Side-chain edits at a nanobody interface with an HxlR-type protein

The starting design was a 112-residue nanobody modelled against an HTH hxlR-type domain-containing protein, where it lay across helices, strands and an adjoining loop. Structures and outcomes alike were computed, so every comparison reflects a prediction and not a measured affinity.

Target sequence: MKNQTIEPRVYDEDECAGCTGPEPIDILRFQRAIRAITGKWKIEIVCILVEGPLRFGELRRRLPGVTQHMLTEQLRDLANNGIVIRNAFAEIPPRVEYELSQAGIDLMPMLREMRDWMLKYEHQLTAP

Starting nanobody: EVQLVESGGGLVQAGGSLRLSCVASGITIDDFLMAWYRQPPGNERDWVATILGDKTVYADSVKGRFTVSRDNAKNTLYLQMNSLEPEDTATYYCWDGAVDIWGQGTLVTVSS

Predicted complex (target, then binder):
């Protein structure tokens, strides 16, 4: 096993539960989870959908500057990752709505914690 | 700009066949909900067929005669219409559920 020089700063491992070496597979799982919601428009879409299902046009109107192409791609990505559900209703003409899955709903407390963390350390974290 | 453009309509005798195409531009279609509708002259727009993934559903009036399919490599939805009847005369519209948009339509006229 080959190691590089270790950083001189020492952290209390009990205070940083994620810092003490989970299995590499667990890190990849965290990275996959983070990637499911990062990227253009994804957090905004999730936040807008928290109040209930919306049609594509309603979503687009609440996202100034988003193109139809970009919104379609982001909704597809969120659906493929299980965060958004694309509901089709068997009426004539068929109606389509987008809503958060239970996984998407359960993500909201974590996003609120991240916002609170960001606000607490804002001047350190928002450097260009 | 996202658009759907239908083509393949025209005049055909009863018992004949036509194949309609609906080409999407500005997006790549996937396996989500798409449909065909038709509007007979002087009447309301009627549902014809729906495709979602590999599942297809048809209005009773066209079942057994019409087949909906799509080719994602060509970004195109198709409607194969066989055994056409004068009652099939209409403007046919393509609809994409992901973006909730309509094409401009293609006219099919079935003569006796």
């Amino acid at each position: 096993m080959k190691n590089q020089t270790i950083e001189p700063r020492v952290y209390d491992e009990d205070e940083c539960a994620g810092c003490t070496g989970p299995e590499p597979i667990d890190i990849l799982r965290f990275q996959r989870a983070i990637r499911a919601i990062t990227g253009k428009w994804k957090i905004e879409i999730v936040c807008i959908l928290v109040e209930g299902p919306l049609r594509f046009g309603e979503l687009r109107r609440r996202l100034p500057g988003v193109t139809q192409h970009m919104l379609t791609e982001q909704l597809r990505d969120l659906a493929n990752n299980g965060i958004v559900i694309r509901n089709a209703f068997a009426e004539i003409p068929p109606r389509v709505e987008y809503e958060l899955s239970q996984a998407g709903i359960d993500l909201m407390p974590m996003l609120r914690e991240m916002r609170d963390w960001m606000l607490k350390y804002e001047h350190q974290l928002t450097a260009p | 700009e996202v658009q759907l453009v239908e083509s393949g309509g025209g005049l055909v005798q009863a018992g004949g066949s036509l194949r309609l195409s609906c080409v999407a531009s500005g997006i790549t279609i996937d396996d989500f909900l798409m449909a065909w509708y038709r509007q007979p002259p002087g009447n309301e727009r009627d549902w014809v067929a729906t495709i979602l993934g590999d599942k297809t559903v048809y209005a009773d009036s066209v079942k057994g005669r019409f087949t909906v399919s799509r080719d994602n490599a060509k970004n195109t939805l198709y409607l194969q219409m066989n055994s056409l009847e004068p009652e099939d005369t209409a403007t046919y519209y393509c609809w994409d559920g992901a973006v909730d948009i309509w094409g401009q339509g293609t006219l099919v006229t079935v003569s006796s």

Residues are numbered sequentially along each chain, not by an antibody scheme. In the binder's CDR1, Asp30 formed salt bridges with target Arg76 and Arg86, while Phe32 lay against Arg86 and Val96. In CDR3, Val99 met target Phe56 and Thr72, and Asp100 paired with Arg55. Binder Tyr37, Trp47 and Trp95 covered the target loop from Ile92 to Pro94. Each variant was made from the best design so far, termed the parent.

Ile27Val with Phe32Val performed about as well as the parent in silico and was not kept. The smaller side chains gave up packing against target Thr72, Arg86 and Val96, and the pose shifted. New contacts with target Phe89 and Pro94 may have offset these losses and that of backbone hydrogen bonds from CDR1.

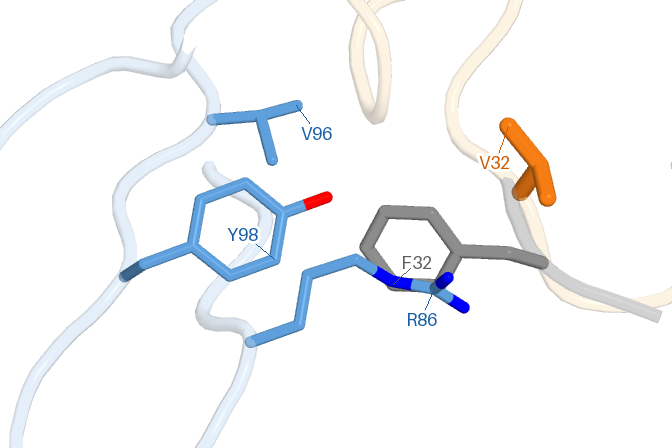
Phe32Val beside target Arg86, Val96 and Tyr98, with the old side chain gray, the new one orange and target residues blue. These views use one predicted model apiece and draw its polar contacts as dashes; the text goes by what most predictions agree on, which may be fewer bonds.

Asp30Tyr underperformed the parent by a wide margin. Aspartate had paired with target Arg76 and Arg86, whereas the variant could not be placed reliably. A bulky, neutral ring probably suited this basic patch poorly.

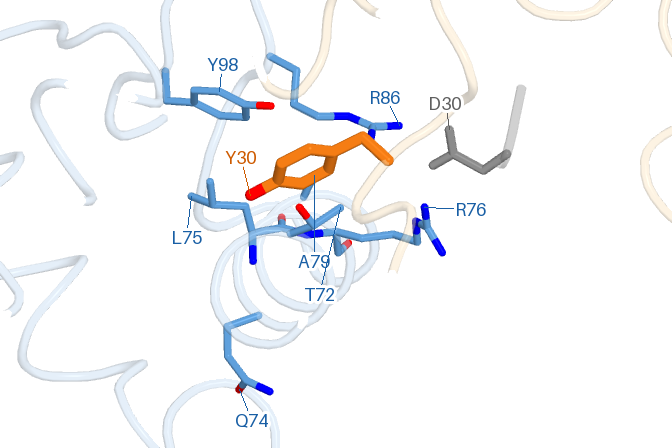
Asp30Tyr laid onto the parent's pose, near target Arg76 and Arg86.

Asp100Glu outperformed the parent in silico and replaced it. Glutamate kept the salt bridge to target Arg55, and added packing against Phe56 and a hydrogen bond to the Gly57 backbone. The extra methylene apparently let the same charge reach the backbone at the start of a helix.

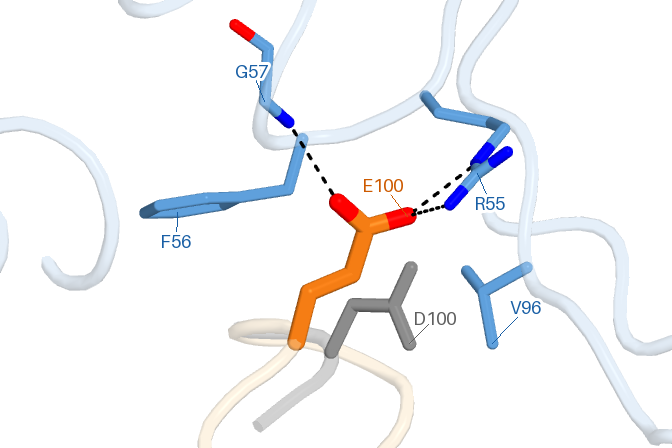
Asp100Glu with target Arg55, Phe56 and Gly57.

Ile27Arg left predicted performance essentially unchanged, and the parent stayed. Packing against target Thr72 gave way to a positive charge near Arg86, and binder Asp30 lost its bridge to Arg76. Contacts gained with target Gln68, Phe89 and Ala90 may have compensated.

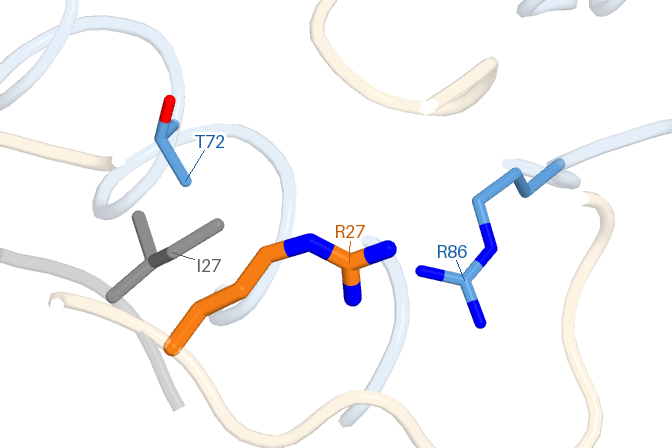
Ile27Arg with target Thr72 and Arg86.

Together, Phe32Asp and Ala98Asp outperformed the parent, and both were carried forward. Position 32 exchanged aromatic packing for a salt bridge with target Arg76. Position 98 kept its backbone hydrogen bond to target Tyr98, and now also lay against Val96 and paired with Arg86. Binder Asp30 lost both its bridges, while the backbone of Asp31 bonded to target Arg86. The new carboxylates thus took over the arginines, perhaps with better geometry, although neither edit was tested alone.

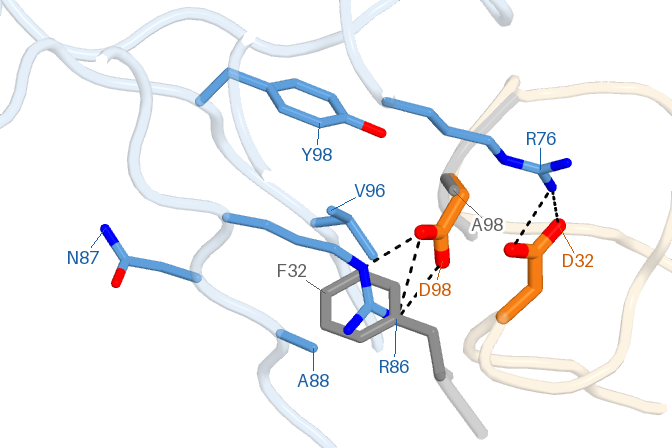
Phe32Asp and Ala98Asp with target Arg76, Arg86, Val96 and Tyr98.

With Glu100His, the design underperformed severely. No dependable pose replaced the one in which glutamate had engaged target Arg55, Phe56 and Gly57. Histidine, shorter and mostly neutral, presumably could not reproduce the charge pairing.

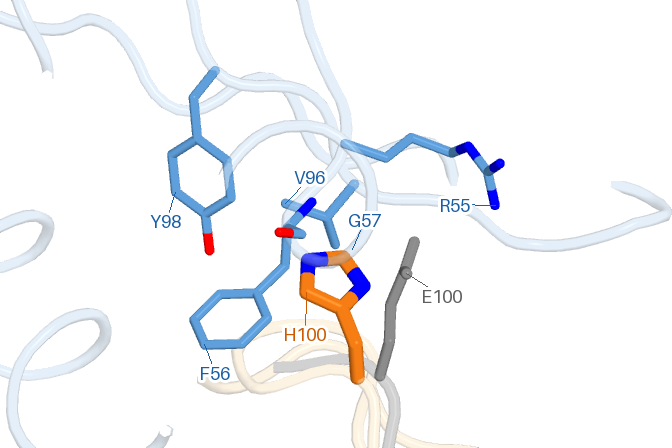
Glu100His laid onto the parent's pose, near target Arg55, Phe56 and Gly57.

Val99Ile roughly matched the parent and was not adopted. Isoleucine rested against target Phe56 and Thr72 just as valine had, suggesting that the site accepted an extra methyl group without gaining much from it.

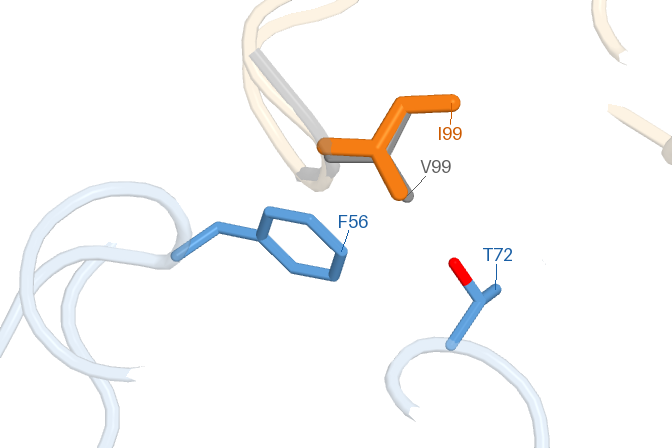
Val99Ile with target Phe56 and Thr72.

The variant carrying Leu52Val and Gly97Phe greatly underperformed in silico. Leucine had sat against target Ala88 and Ala90, which valine only grazed. Phe97 reached target Pro94 and Arg95, where glycine had merely brushed Val96, but binder Trp47 lost its hold on Ile92 and Pro94. Either the shortened side chain or the added ring could have disturbed the fit along this loop.

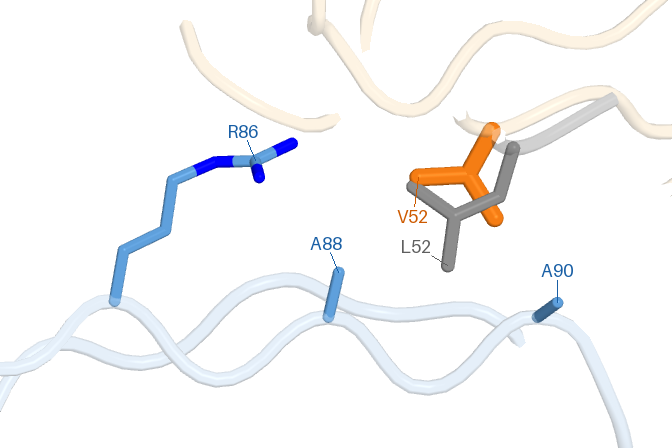
Leu52Val with target Arg86, Ala88 and Ala90.

Thr28Ser combined with Asp98Glu underperformed the parent heavily. Ser28 retained the backbone hydrogen bond to target Arg76, and Glu98 retained the Arg86 salt bridge and Val96 packing, though it bonded to Tyr98 through its side chain instead of its backbone. Binder Val2 left target His69. These modest differences did not explain so large a loss.

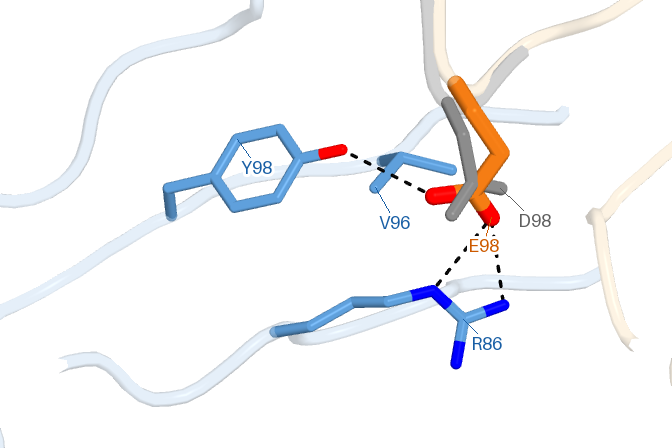
Asp98Glu with target Arg86, Val96 and Tyr98.

Asp31Asn and Ala35Tyr produced a variant that fell far below the parent in silico. Asp31 had bonded to target Arg86 through its backbone, and Ala35 had just reached Pro94, but the variant's placement was uncertain. Tyrosine may have crowded the loop, or the lost negative charge may have mattered near the arginines.

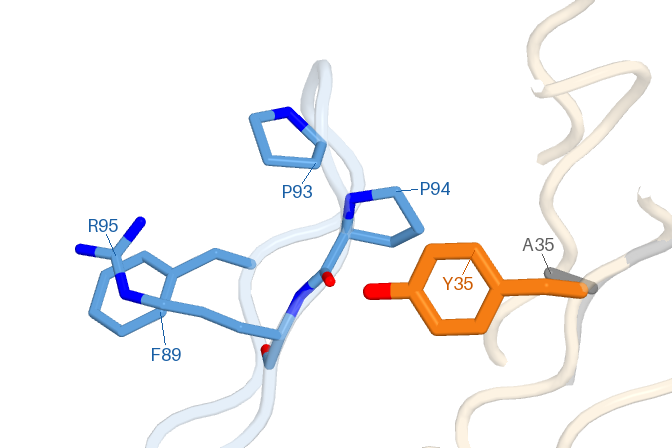
Ala35Tyr laid onto the parent's pose, near target Phe89, Pro93, Pro94 and Arg95.

Leu33Val paired with Leu52Val also underperformed by a large margin. Position 33 still met target Ala88, Pro94 and Val96 but lost Phe89, while position 52 drew back from Ala88 and Ala90. Valine preserved the hydrophobic character, so the likely deficit was reach across this nonpolar surface.

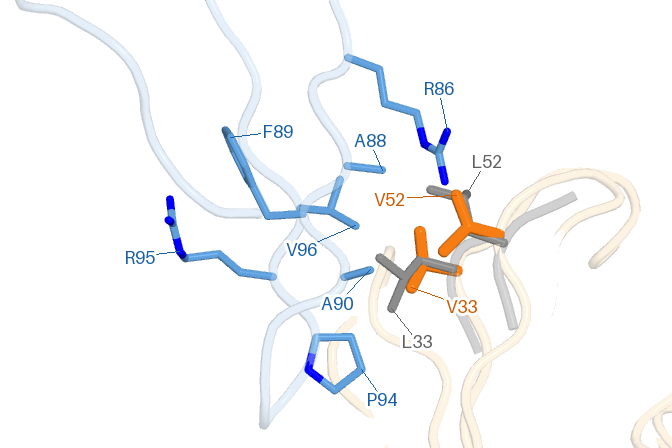
Leu33Val and Leu52Val with target Ala88, Phe89, Ala90, Pro94 and Val96.

When Thr28Val accompanied Asp98Glu, the design strongly underperformed. The backbone bond from position 28 to target Arg76 survived, and Glu98 kept the aspartate's contacts while adding a hydrogen bond to Tyr98. Binder Val2 again left target His69, but the contacts offered no clear cause. Glutamate, common to both variants, may have been too long here, though Thr28 was replaced each time as well.

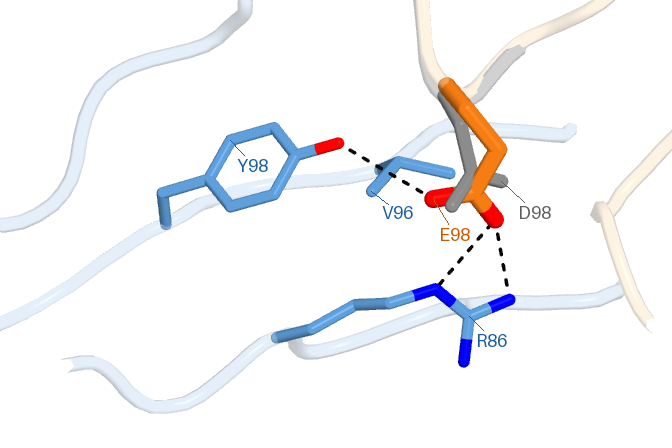
Asp98Glu beside target Arg86, Val96 and Tyr98.

Ala35Asn with Ile101Tyr underperformed the parent sharply. The original residues had made only glancing contact with target Pro94 and Gln68, respectively, and the variant had no trustworthy pose. Both edits added bulk and polarity, possibly where there was little room.

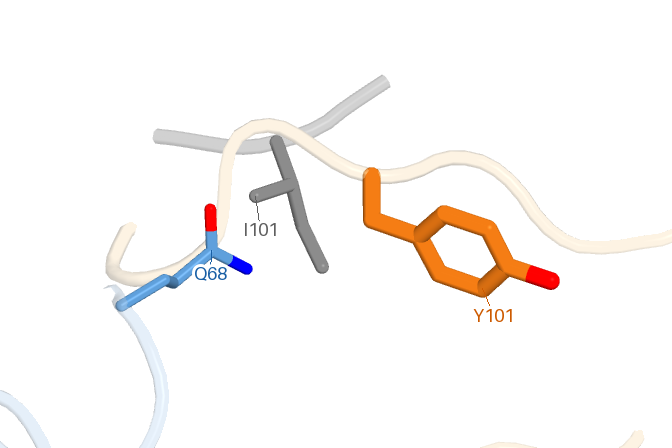
Ile101Tyr with target Gln68.

The combination of Leu52Trp and Glu100His fell far short of the parent in silico. It replaced residues that had covered target Ala88 and Ala90 and paired with Arg55, and no convincing pose emerged. Since Glu100His alone had been similarly damaging, little could be inferred about the tryptophan.

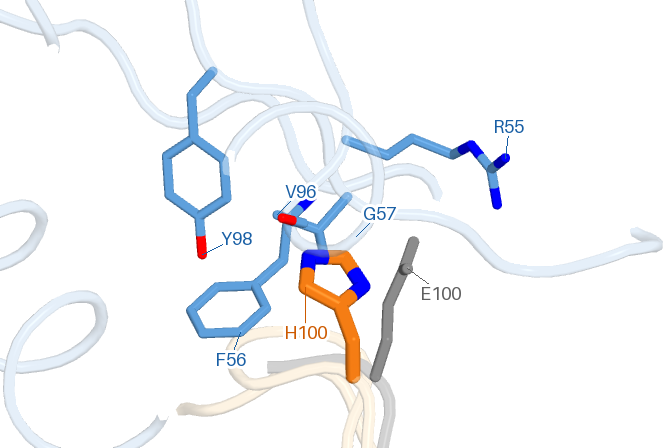
Glu100His superimposed on the parent's pose, with target Arg55, Phe56 and Gly57.

Val57Tyr with Glu100Trp likewise underperformed greatly, and its position on the target was unresolved. Binder Val57 had scarcely met target Ala90, whereas Glu100 had supplied a salt bridge and a hydrogen bond. Loss of that carboxylate seemed the likelier cause, although the tyrosine could have contributed.

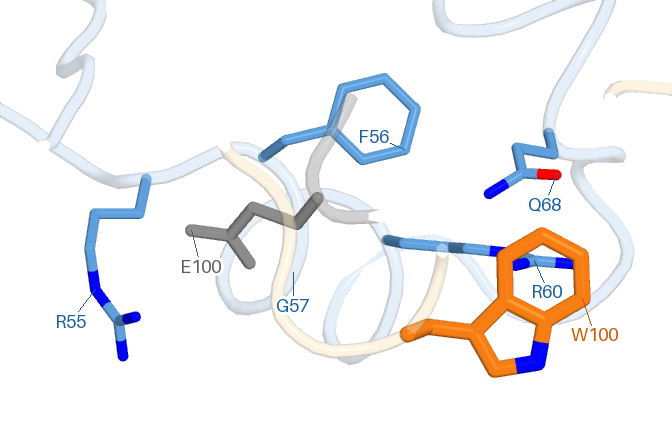
Glu100Trp laid onto the parent's pose, near target Arg55, Phe56, Arg60 and Gln68.

Val99Ile together with Ile101Leu outperformed the parent in silico and was retained. Position 99 still lay against target Phe56 and Thr72, and position 101 still only skimmed Gln68, so the contacts did not account for the gain. Because Val99Ile alone had made little difference, the benefit appeared to require Leu101, either by itself or in concert with Ile99.

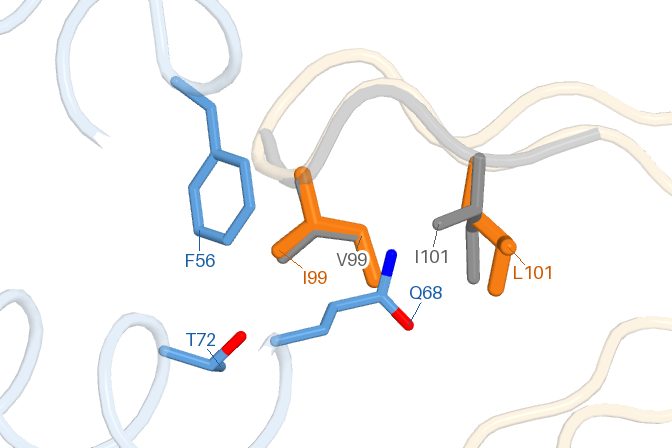
Val99Ile and Ile101Leu with target Phe56, Gln68 and Thr72.

This last variant was the best overall. It carried Phe32Asp, Ala98Asp, Val99Ile, Asp100Glu and Ile101Leu, far outperformed the starting design in silico, and had a confidently predicted interface.

Final nanobody: EVQLVESGGGLVQAGGSLRLSCVASGITIDDDLMAWYRQPPGNERDWVATILGDKTVYADSVKGRFTVSRDNAKNTLYLQMNSLEPEDTATYYCWDGDIELWGQGTLVTVSS

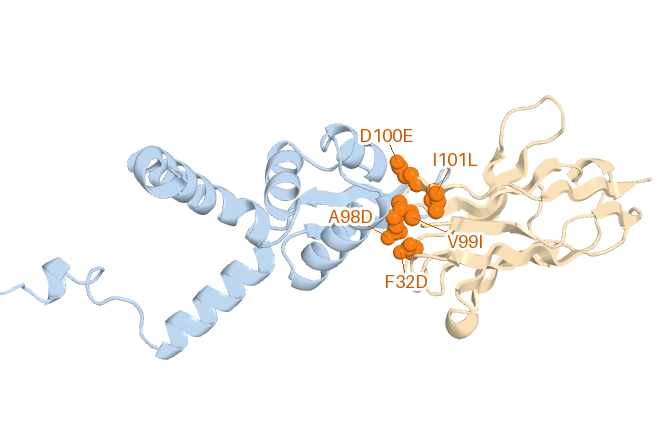
The final complex, with the target pale blue, the binder pale orange and side chains that differ from the start shown as orange spheres.

Overall, the predictions favored a binder that met the target's arginines with carboxylates of suitable length: glutamate at 100 for Arg55 and the Gly57 backbone, aspartate at 32 for Arg76, and aspartate at 98 for Arg86. Hydrogen bonds from binder Thr28 and the backbones of Asp31 and Asp98 supported these pairs. The nonpolar part of the interface favored leucines at 33 and 52 over the target surface around Ala88, with Trp47 and Trp95 against the Pro94 loop. Valine or isoleucine at 99 served target Phe56 and Thr72, and isoleucine there with leucine at 101 did best.

The predictions disfavored replacing an arginine-paired acid with an aromatic residue. On the less direct evidence of paired edits, they also disfavored shortening the leucines at 33 and 52, adding bulk at 35 or 97, and lengthening Asp98 while replacing Thr28.